Mutational analysis of a nanobody designed against a bacterial thioesterase domain-containing protein

Target, a bacterial thioesterase domain-containing protein: MARDDGRPAHEMFDRDQASRTLGIALVSAGAGAAVARMRVTADMVNGHGMTHGGYVFLLADTAFALACNAAGPVTVAAGADITFLRPSTEGDELVATAAERASSGRSGVYDVTVTRDGDVIAEFRGRSRVISPGRPA

Starting nanobody, numbered sequentially along the chain: QVQLVESGGGLVQAGGSLRLSCVVSGSISSDYMMGWYRQAPGKQRELVAAIWSTGITVYVDSVKGRFTISKDNAKKTVYLQMNSLKPEDTADYFCNLINKGEISYAVWGQGTQVTVSS

The two are predicted to dock like this:
Amino acid sequence: MARDDGRPAHEMFDRDQASRTLGIALVSAGAGAAVARMRVTADMVNGHGMTHGGYVFLLADTAFALACNAAGPVTVAAGADITFLRPSTEGDELVATAAERASSGRSGVYDVTVTRDGDVIAEFRGRSRVISPGRPA
Amino acid sequence: QVQLVESGGGLVQAGGSLRLSCVVSGSISSDYMMGWYRQAPGKQRELVAAIWSTGITVYVDSVKGRFTISKDNAKKTVYLQMNSLKPEDTADYFCNLINKGEISYAVWGQGTQVTVSS
């Protein structure tokens, strides 16, 4: 029996222009989990030299999407929240580690932790919904 | 206070195996992530593998198929089985816990050195 190796997530990521533009890289995906990384560029910082929270959110959201689509069924975001714990600055390597926390029917909950050098800078929780192939929206 | 103690590092020839252990002391949340990181001299610490309290695991591509992360809940221990070791695996290996709760926090071990000779 073929194991879940995250191929659907890799295929989805290959077509992800938003992530490519930001330099987000897929590190690993499969079995309800994913790791993505992003280096903070000069274009991502605010007037205090700190990363805008929206970029941290997008990195976490990307890892969330990869984790929930890794098994193959098309899955979309139904909601998310983020808590910013520490700032980051230009040159920092941010790593988002996403994993399924729970599921019920077509709904899932995923936690994403964003770290810099292994220390927590943000926590993200995404709610997902599996949508059936071929069904009208 | 939560503490992490790594063991199992050492010197090994290329192609060999080692098993790292990380013992957790203290009280931890039922909701956590533990990981192994490594750091070669002059480089940033990088993720190697992680395991969540649910049993979900991830690995970076450079170790997939060679390393296995696992846990023993009764012993409060997380393991990293490292097979087919290469000289580029040489590094200090650190155990990390992210203890999840109302405010999540990280705890680090002191590290254990792995040296792979050619």

All structures and binding outcomes described here are computed predictions, and none comes from an experiment.

Round 1. The mutations D31E, V58E and S104T together are predicted to impair binding severely. In the starting nanobody, Asp31 (CDR1) forms a salt bridge with target Arg101, Val58 (CDR2) rests against target Ala33, and Ser104 (CDR3) hydrogen-bonds to target Glu123. The mutant cannot be placed reliably on the target, so its contacts are unknown. A charge at the nonpolar Val58 site is one plausible cause. The starting design remains the parent sequence.

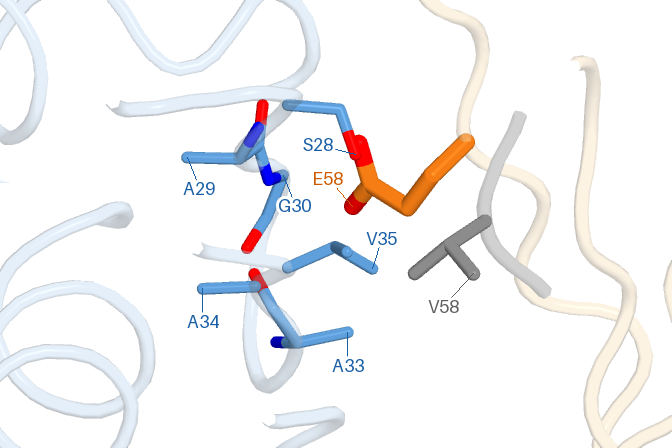
V58E near target Ser28, Ala33 and Val35, with the old side chain in gray, the new one in orange and target residues in blue. Here and below, any dashes link polar atoms that lie close in one sampled model; only those that persist from model to model count as bonds in the text.

Round 2. N96L with S104R, both in CDR3, is predicted to be deleterious. Nanobody Arg104 replaces the serine's hydrogen bond to target Glu123 with a salt bridge. Leu96 loses the asparagine's marginal contact with target Gly118, and framework Trp108 also stops packing there. The new charge pair and contacts gained at target Val27 and Asp5 apparently fail to compensate, and neither mutation is kept.

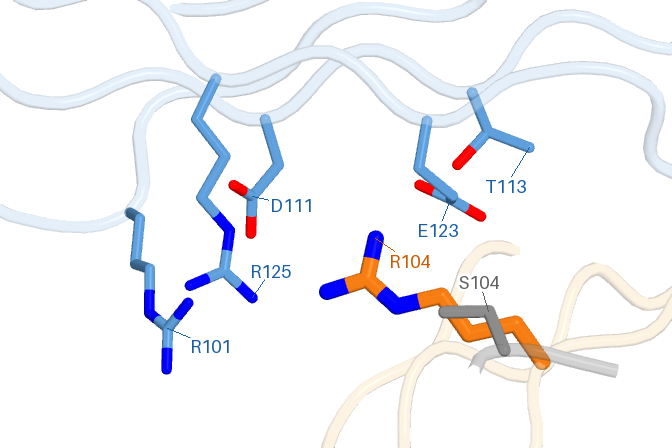
S104R with target Arg101, Asp111, Thr113, Glu123 and Arg125.

Round 3. Combining V58I and E102P is predicted to improve binding. Where nanobody Val58 meets only target Ala33, Ile58 spreads across the strand residues Ser28, Ala33, Ala34 and Val35. CDR3 position 102 has no persistent target contact before or after. The gain could reflect fuller packing, a stiffer loop or both, and the two mutations enter the parent sequence.

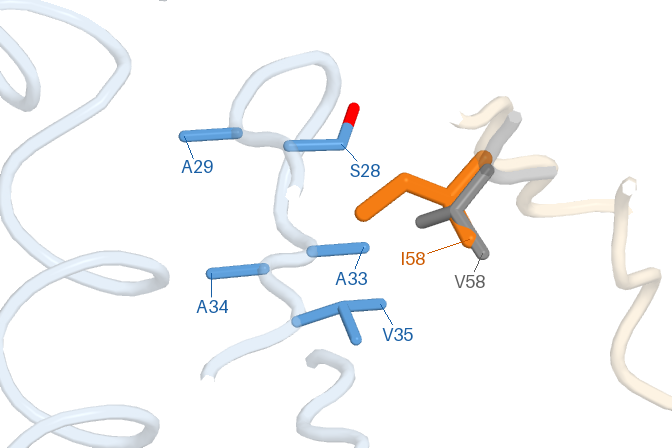
V58I with target Ser28, Ala33, Ala34 and Val35.

Round 4. I56H, T57P and S104D are jointly predicted to be strongly deleterious and are discarded. In the parent's CDR2, Ile56 lies against target Glu100 and Thr57 grazes target Ala33. No dependable model of the mutant complex emerges. Nanobody Asp104 may repel target Glu123, the serine's hydrogen-bond partner, and proline may distort CDR2, but the effects cannot be separated.

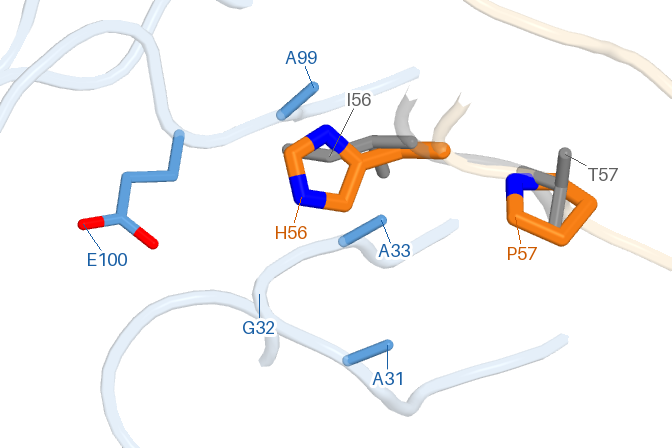
I56H and T57P with target Ala33, Ala99 and Glu100.

Round 5. The CDR3 pair I98P and Y105L is predicted to impair binding greatly. Nanobody Ile98 packs against target Val120, whereas Pro98 only skims Thr115, Gly118 and Val120. Position 105 stays peripheral, shifting from target Val120 to Asp119. Hydrogen bonds from Lys100 to target Thr113 and from Ser104 to target Glu123 disappear, suggesting a wider disturbance of the loop. The parent sequence is retained.

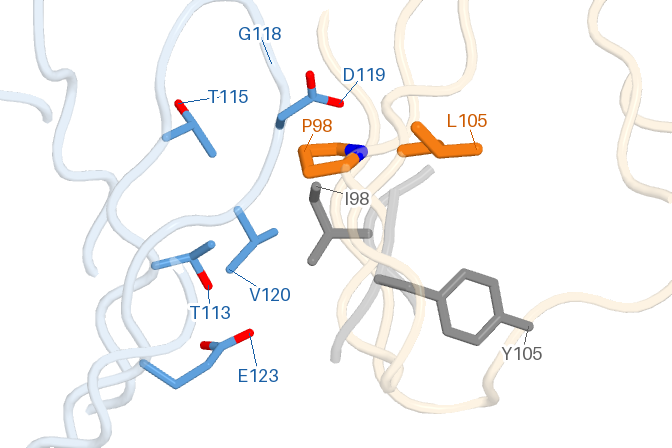
I98P and Y105L with target Thr113, Asp119, Val120 and Glu123.

Round 6. Y59L alone is predicted to be beneficial and is carried forward. This CDR2 position hydrogen-bonds to target Ser28 through its backbone with either side chain, so its own contact does not explain the gain. Nanobody Trp52 adds packing against target Ala98, and Lys64 gains a hydrogen bond to target Ser28. The smaller leucine may let the surrounding region settle more closely.

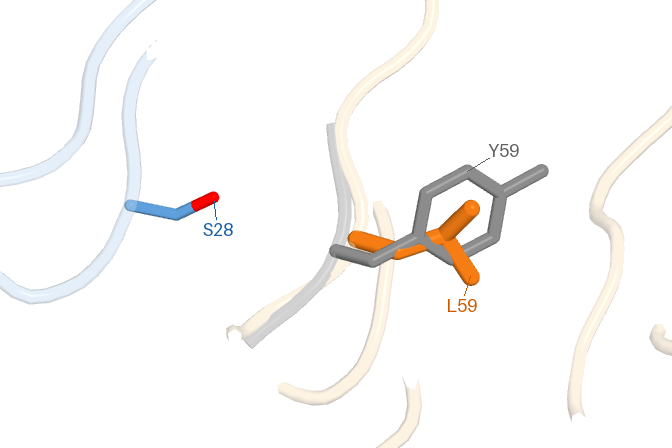
Y59L with target Ser28.

Round 7. The single mutation I98A is predicted to be highly deleterious. The shortened CDR3 side chain scarcely reaches target Val120, and nanobody Lys100 loses its hydrogen bond to target Thr113 while coming to rest against Asp111. Isoleucine's nonpolar bulk probably both covers the valine and helps position the loop, and Ile98 stays.

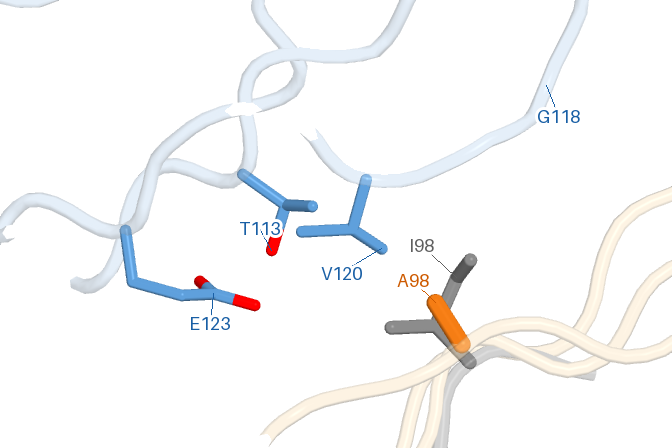
I98A with target Thr113, Gly118, Val120 and Glu123.

Round 8. W52N and N96L together are predicted to impair binding sharply and are not adopted. In CDR2, Trp52 covers target Ala33, Thr97, Ala98 and Ala99, small strand residues well suited to a broad ring. Asn52 offers only a hydrogen bond to the backbone of target Glu100, and framework contacts with target Val27, Asp117 and Gly118 are lost. Nanobody position 96 brushes Gly118 either way. Removal of the ring is the likelier cause, although it is not tested alone.

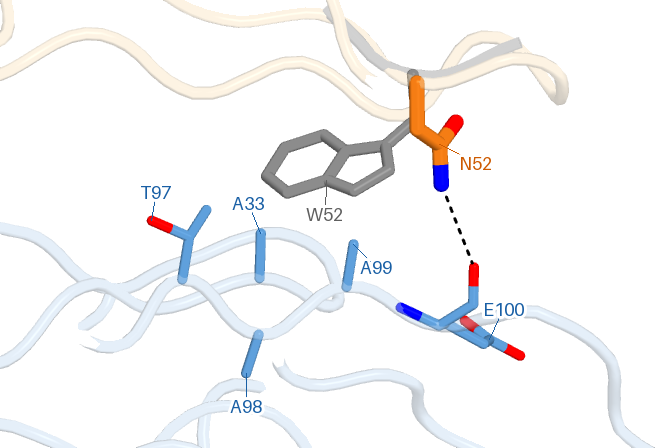
W52N with target Ala33, Thr97, Ala98, Ala99 and Glu100.

Round 9. The combination of S29P, N99Q and I103Y is predicted to improve binding, and all three join the parent sequence. Direct contacts do not explain this: nanobody positions 29 (CDR1) and 99 (CDR3) have no stable target partner, and Tyr103, like the isoleucine, only grazes target Leu85. Elsewhere, nanobody Met33 and Ile98 gain packing against target Thr113, and Arg45 gains a hydrogen bond to the backbone of target Asp117. An indirect effect on loop shape is plausible.

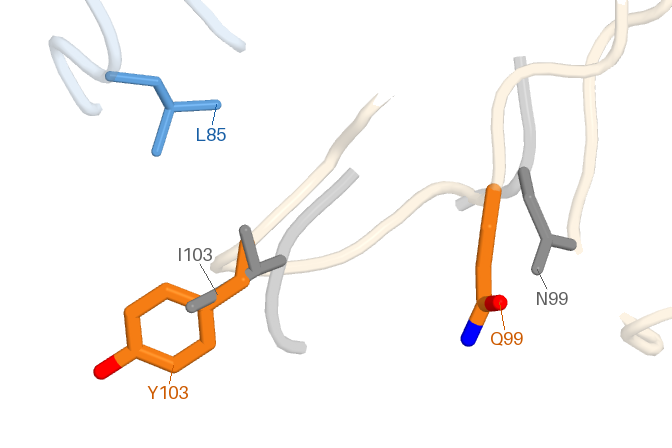
I103Y and N99Q with target Leu85.

Round 10. Introducing I58L, N96F and K100N is predicted to be strongly deleterious. Nanobody Lys100 lies against target Asp111, hydrogen-bonds to Thr113 and forms a salt bridge with Glu123, while the short, neutral Asn100 hardly reaches them. Phe96 gives up a hydrogen bond to the backbone of target Gly118, and framework Arg45 loses its polar links to target Asp117. These losses probably outweigh any benefit from Leu58, which keeps the isoleucine's contacts and adds target Ala29. The set is rejected.

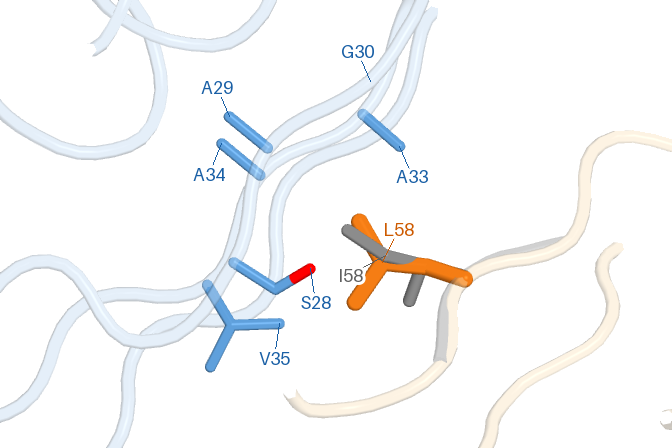
I58L with target Ser28, Ala29, Ala33, Ala34 and Val35.

Round 11. D31N plus T54V is predicted to impair binding, leaving the parent sequence unchanged. Nanobody Asn31 still touches target Arg101 but cannot form the salt bridge, and Met33 loses contact with target Thr113. CDR2 position 54 remains at the fringe of target Glu100 and Arg101. The salt bridge may be worth more than relief from the like charge of nearby target Asp111.

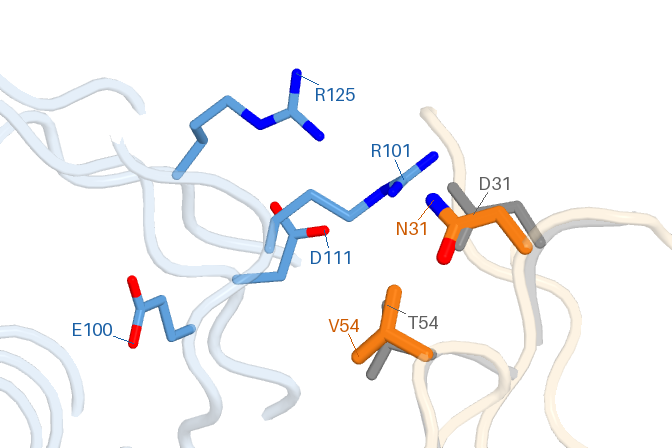
D31N and T54V with target Glu100, Arg101 and Asp111.

Round 12. Together, I98D and K100H are predicted to be severely deleterious and are dropped. The mutant has no reliable bound arrangement, so interpretation rests on the parent. Aspartate would put a charge where nanobody Ile98 packs against target Thr113 and Val120. Histidine, shorter than lysine and mostly neutral, would be a poor substitute in the salt bridge to target Glu123.

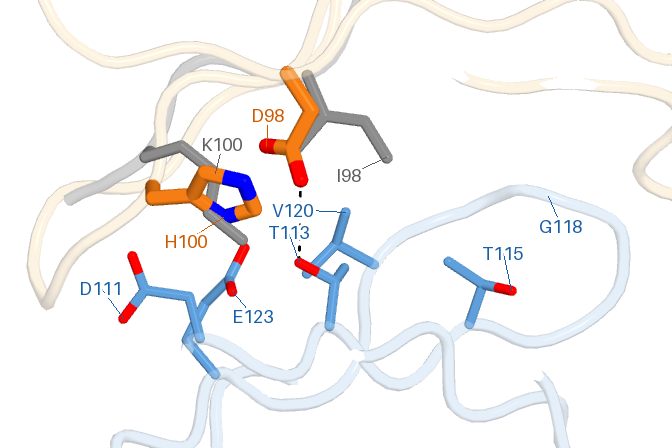
K100H and I98D with target Asp111, Thr113, Val120 and Glu123.

Round 13. K100M by itself is predicted to impair binding severely. Methionine approximates lysine's length but lacks its charged amino group, and the mutant complex cannot be modelled with confidence. This suggests that nanobody Lys100, which is retained, matters for its charge and hydrogen bonding among target Asp111, Thr113 and Glu123.

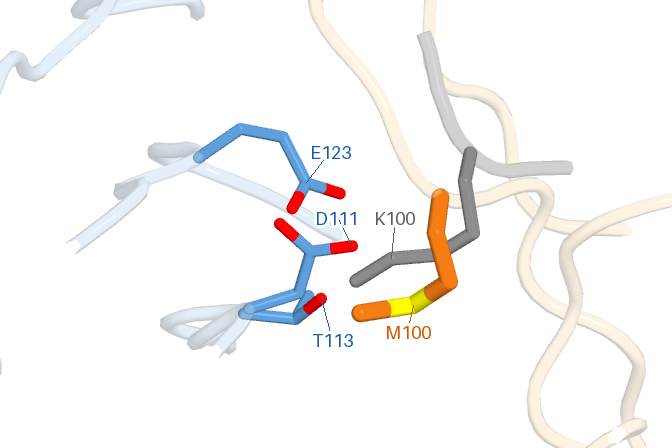
K100M with target Asp111, Thr113 and Glu123.

Round 14. The reversion I58V is predicted to be neutral, and the parent sequence keeps Ile58. Valine still meets target Ala33 and Val35 but no longer Ser28 or Ala34, and nanobody Asp61 loses its hydrogen bond to target Ser28. Isoleucine's extra reach thus seems dispensable in this background, which cautions against crediting V58I alone for round 3.

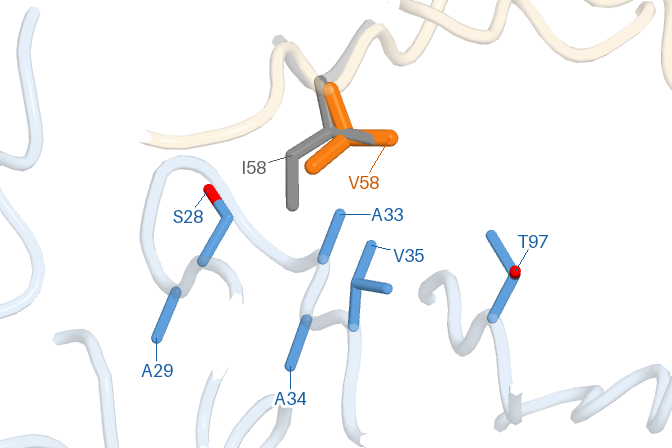
I58V with target Ser28, Ala33, Ala34 and Val35.

Round 15. The paired reversions P29S and L59Y are predicted to be highly deleterious and are not kept. Direct contacts are unchanged: nanobody position 29 has no lasting partner, and Tyr59 preserves the backbone hydrogen bond to target Ser28. However, nanobody Met33 leaves target Thr113 and Arg45 loses part of its hold on target Asp117, although Tyr103 packs more fully against target Leu85. The effect appears indirect and agrees with the preference for leucine in round 6.

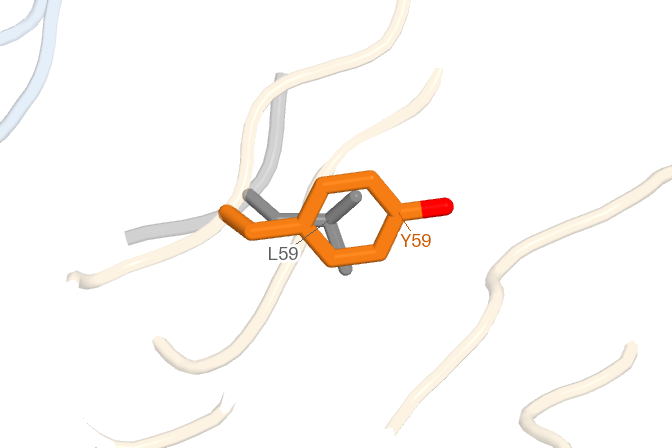
L59Y, with no target residue near enough to be shown.

Round 16. D31Y, T54V and I58L in combination are predicted to impair binding greatly. Nanobody Tyr31 lies against target Arg101 and Asp111 and hydrogen-bonds to the latter, but forfeits the salt bridge. Val54 and Leu58 keep their predecessors' partners, while contacts with target Ala98, Thr113 and Asp117 are lost elsewhere. As in round 11, removing the charge of Asp31 may contribute, though both rounds also share T54V. The parent sequence stands.

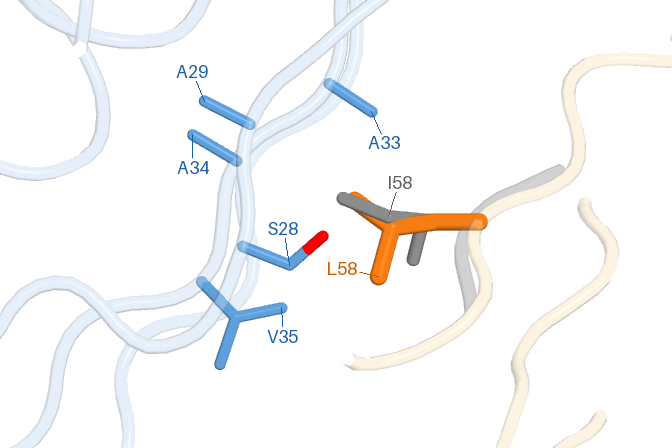
I58L with target Ser28, Ala29, Ala33, Ala34 and Val35.

Round 17. L59T with G101N is predicted to leave binding essentially unchanged and is not adopted. Nanobody Thr59 maintains the backbone hydrogen bond to target Ser28. Asn101 in CDR3 loses the glycine's faint contact with target Glu123, and framework Lys64 loses a hydrogen bond to the backbone of target Ala29. Both lost contacts appear expendable.

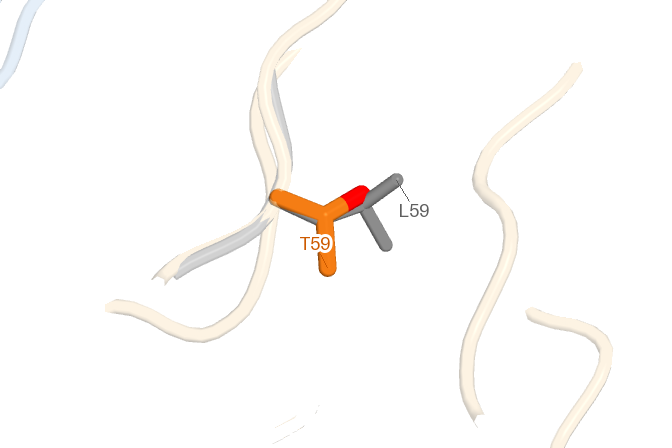
L59T, with no target residue near enough to be shown.

The best design is that of round 9, which carries S29P, V58I, Y59L, N99Q, E102P and I103Y and is predicted to bind far better than the starting nanobody.

Final sequence: QVQLVESGGGLVQAGGSLRLSCVVSGSIPSDYMMGWYRQAPGKQRELVAAIWSTGITILVDSVKGRFTISKDNAKKTVYLQMNSLKPEDTADYFCNLIQKGPYSYAVWGQGTQVTVSS

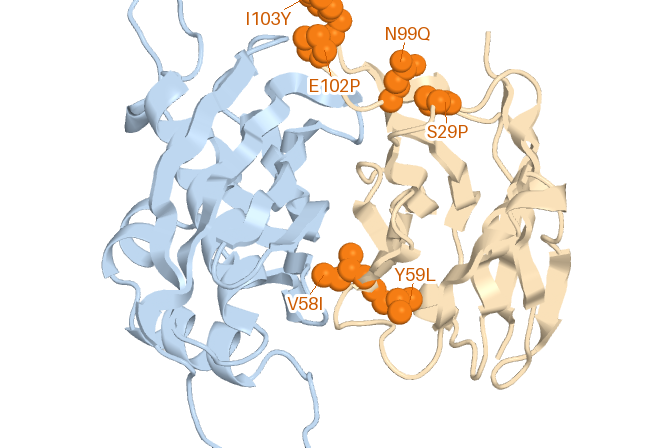
The final complex, with the target in pale blue, the nanobody in pale orange and side chains that differ from the start as orange spheres.

Against this target, the predictions favor nonpolar cover of the strands combined with matched charges. The clearest preferences are in CDR3: a bulky aliphatic Ile98 against target Thr113 and Val120, and a long, positive Lys100 beside target Asp111 and Glu123. Combined mutations suggest also keeping the broad ring of Trp52 over target Ala33 and Thr97 to Ala99, an acidic Asp31 facing target Arg101, and small polar Asn96 and Ser104 for target Gly118 and Glu123, respectively. Framework Arg45 adds salt bridges to target Asp117 and Asp119, but is not tested by mutation.

Nanobody position 58 accepts isoleucine or valine against target Ala33 and Val35. Position 59 binds through its backbone, with leucine preferred to tyrosine and threonine apparently tolerated. The loop residues Pro29, Gln99, Pro102 and Tyr103 accompany predicted gains despite little direct contact. The predictions argue against shrinking the side chains at nanobody positions 52 and 98, neutralizing 31 or 100, or placing acids at 58, 98 or 104.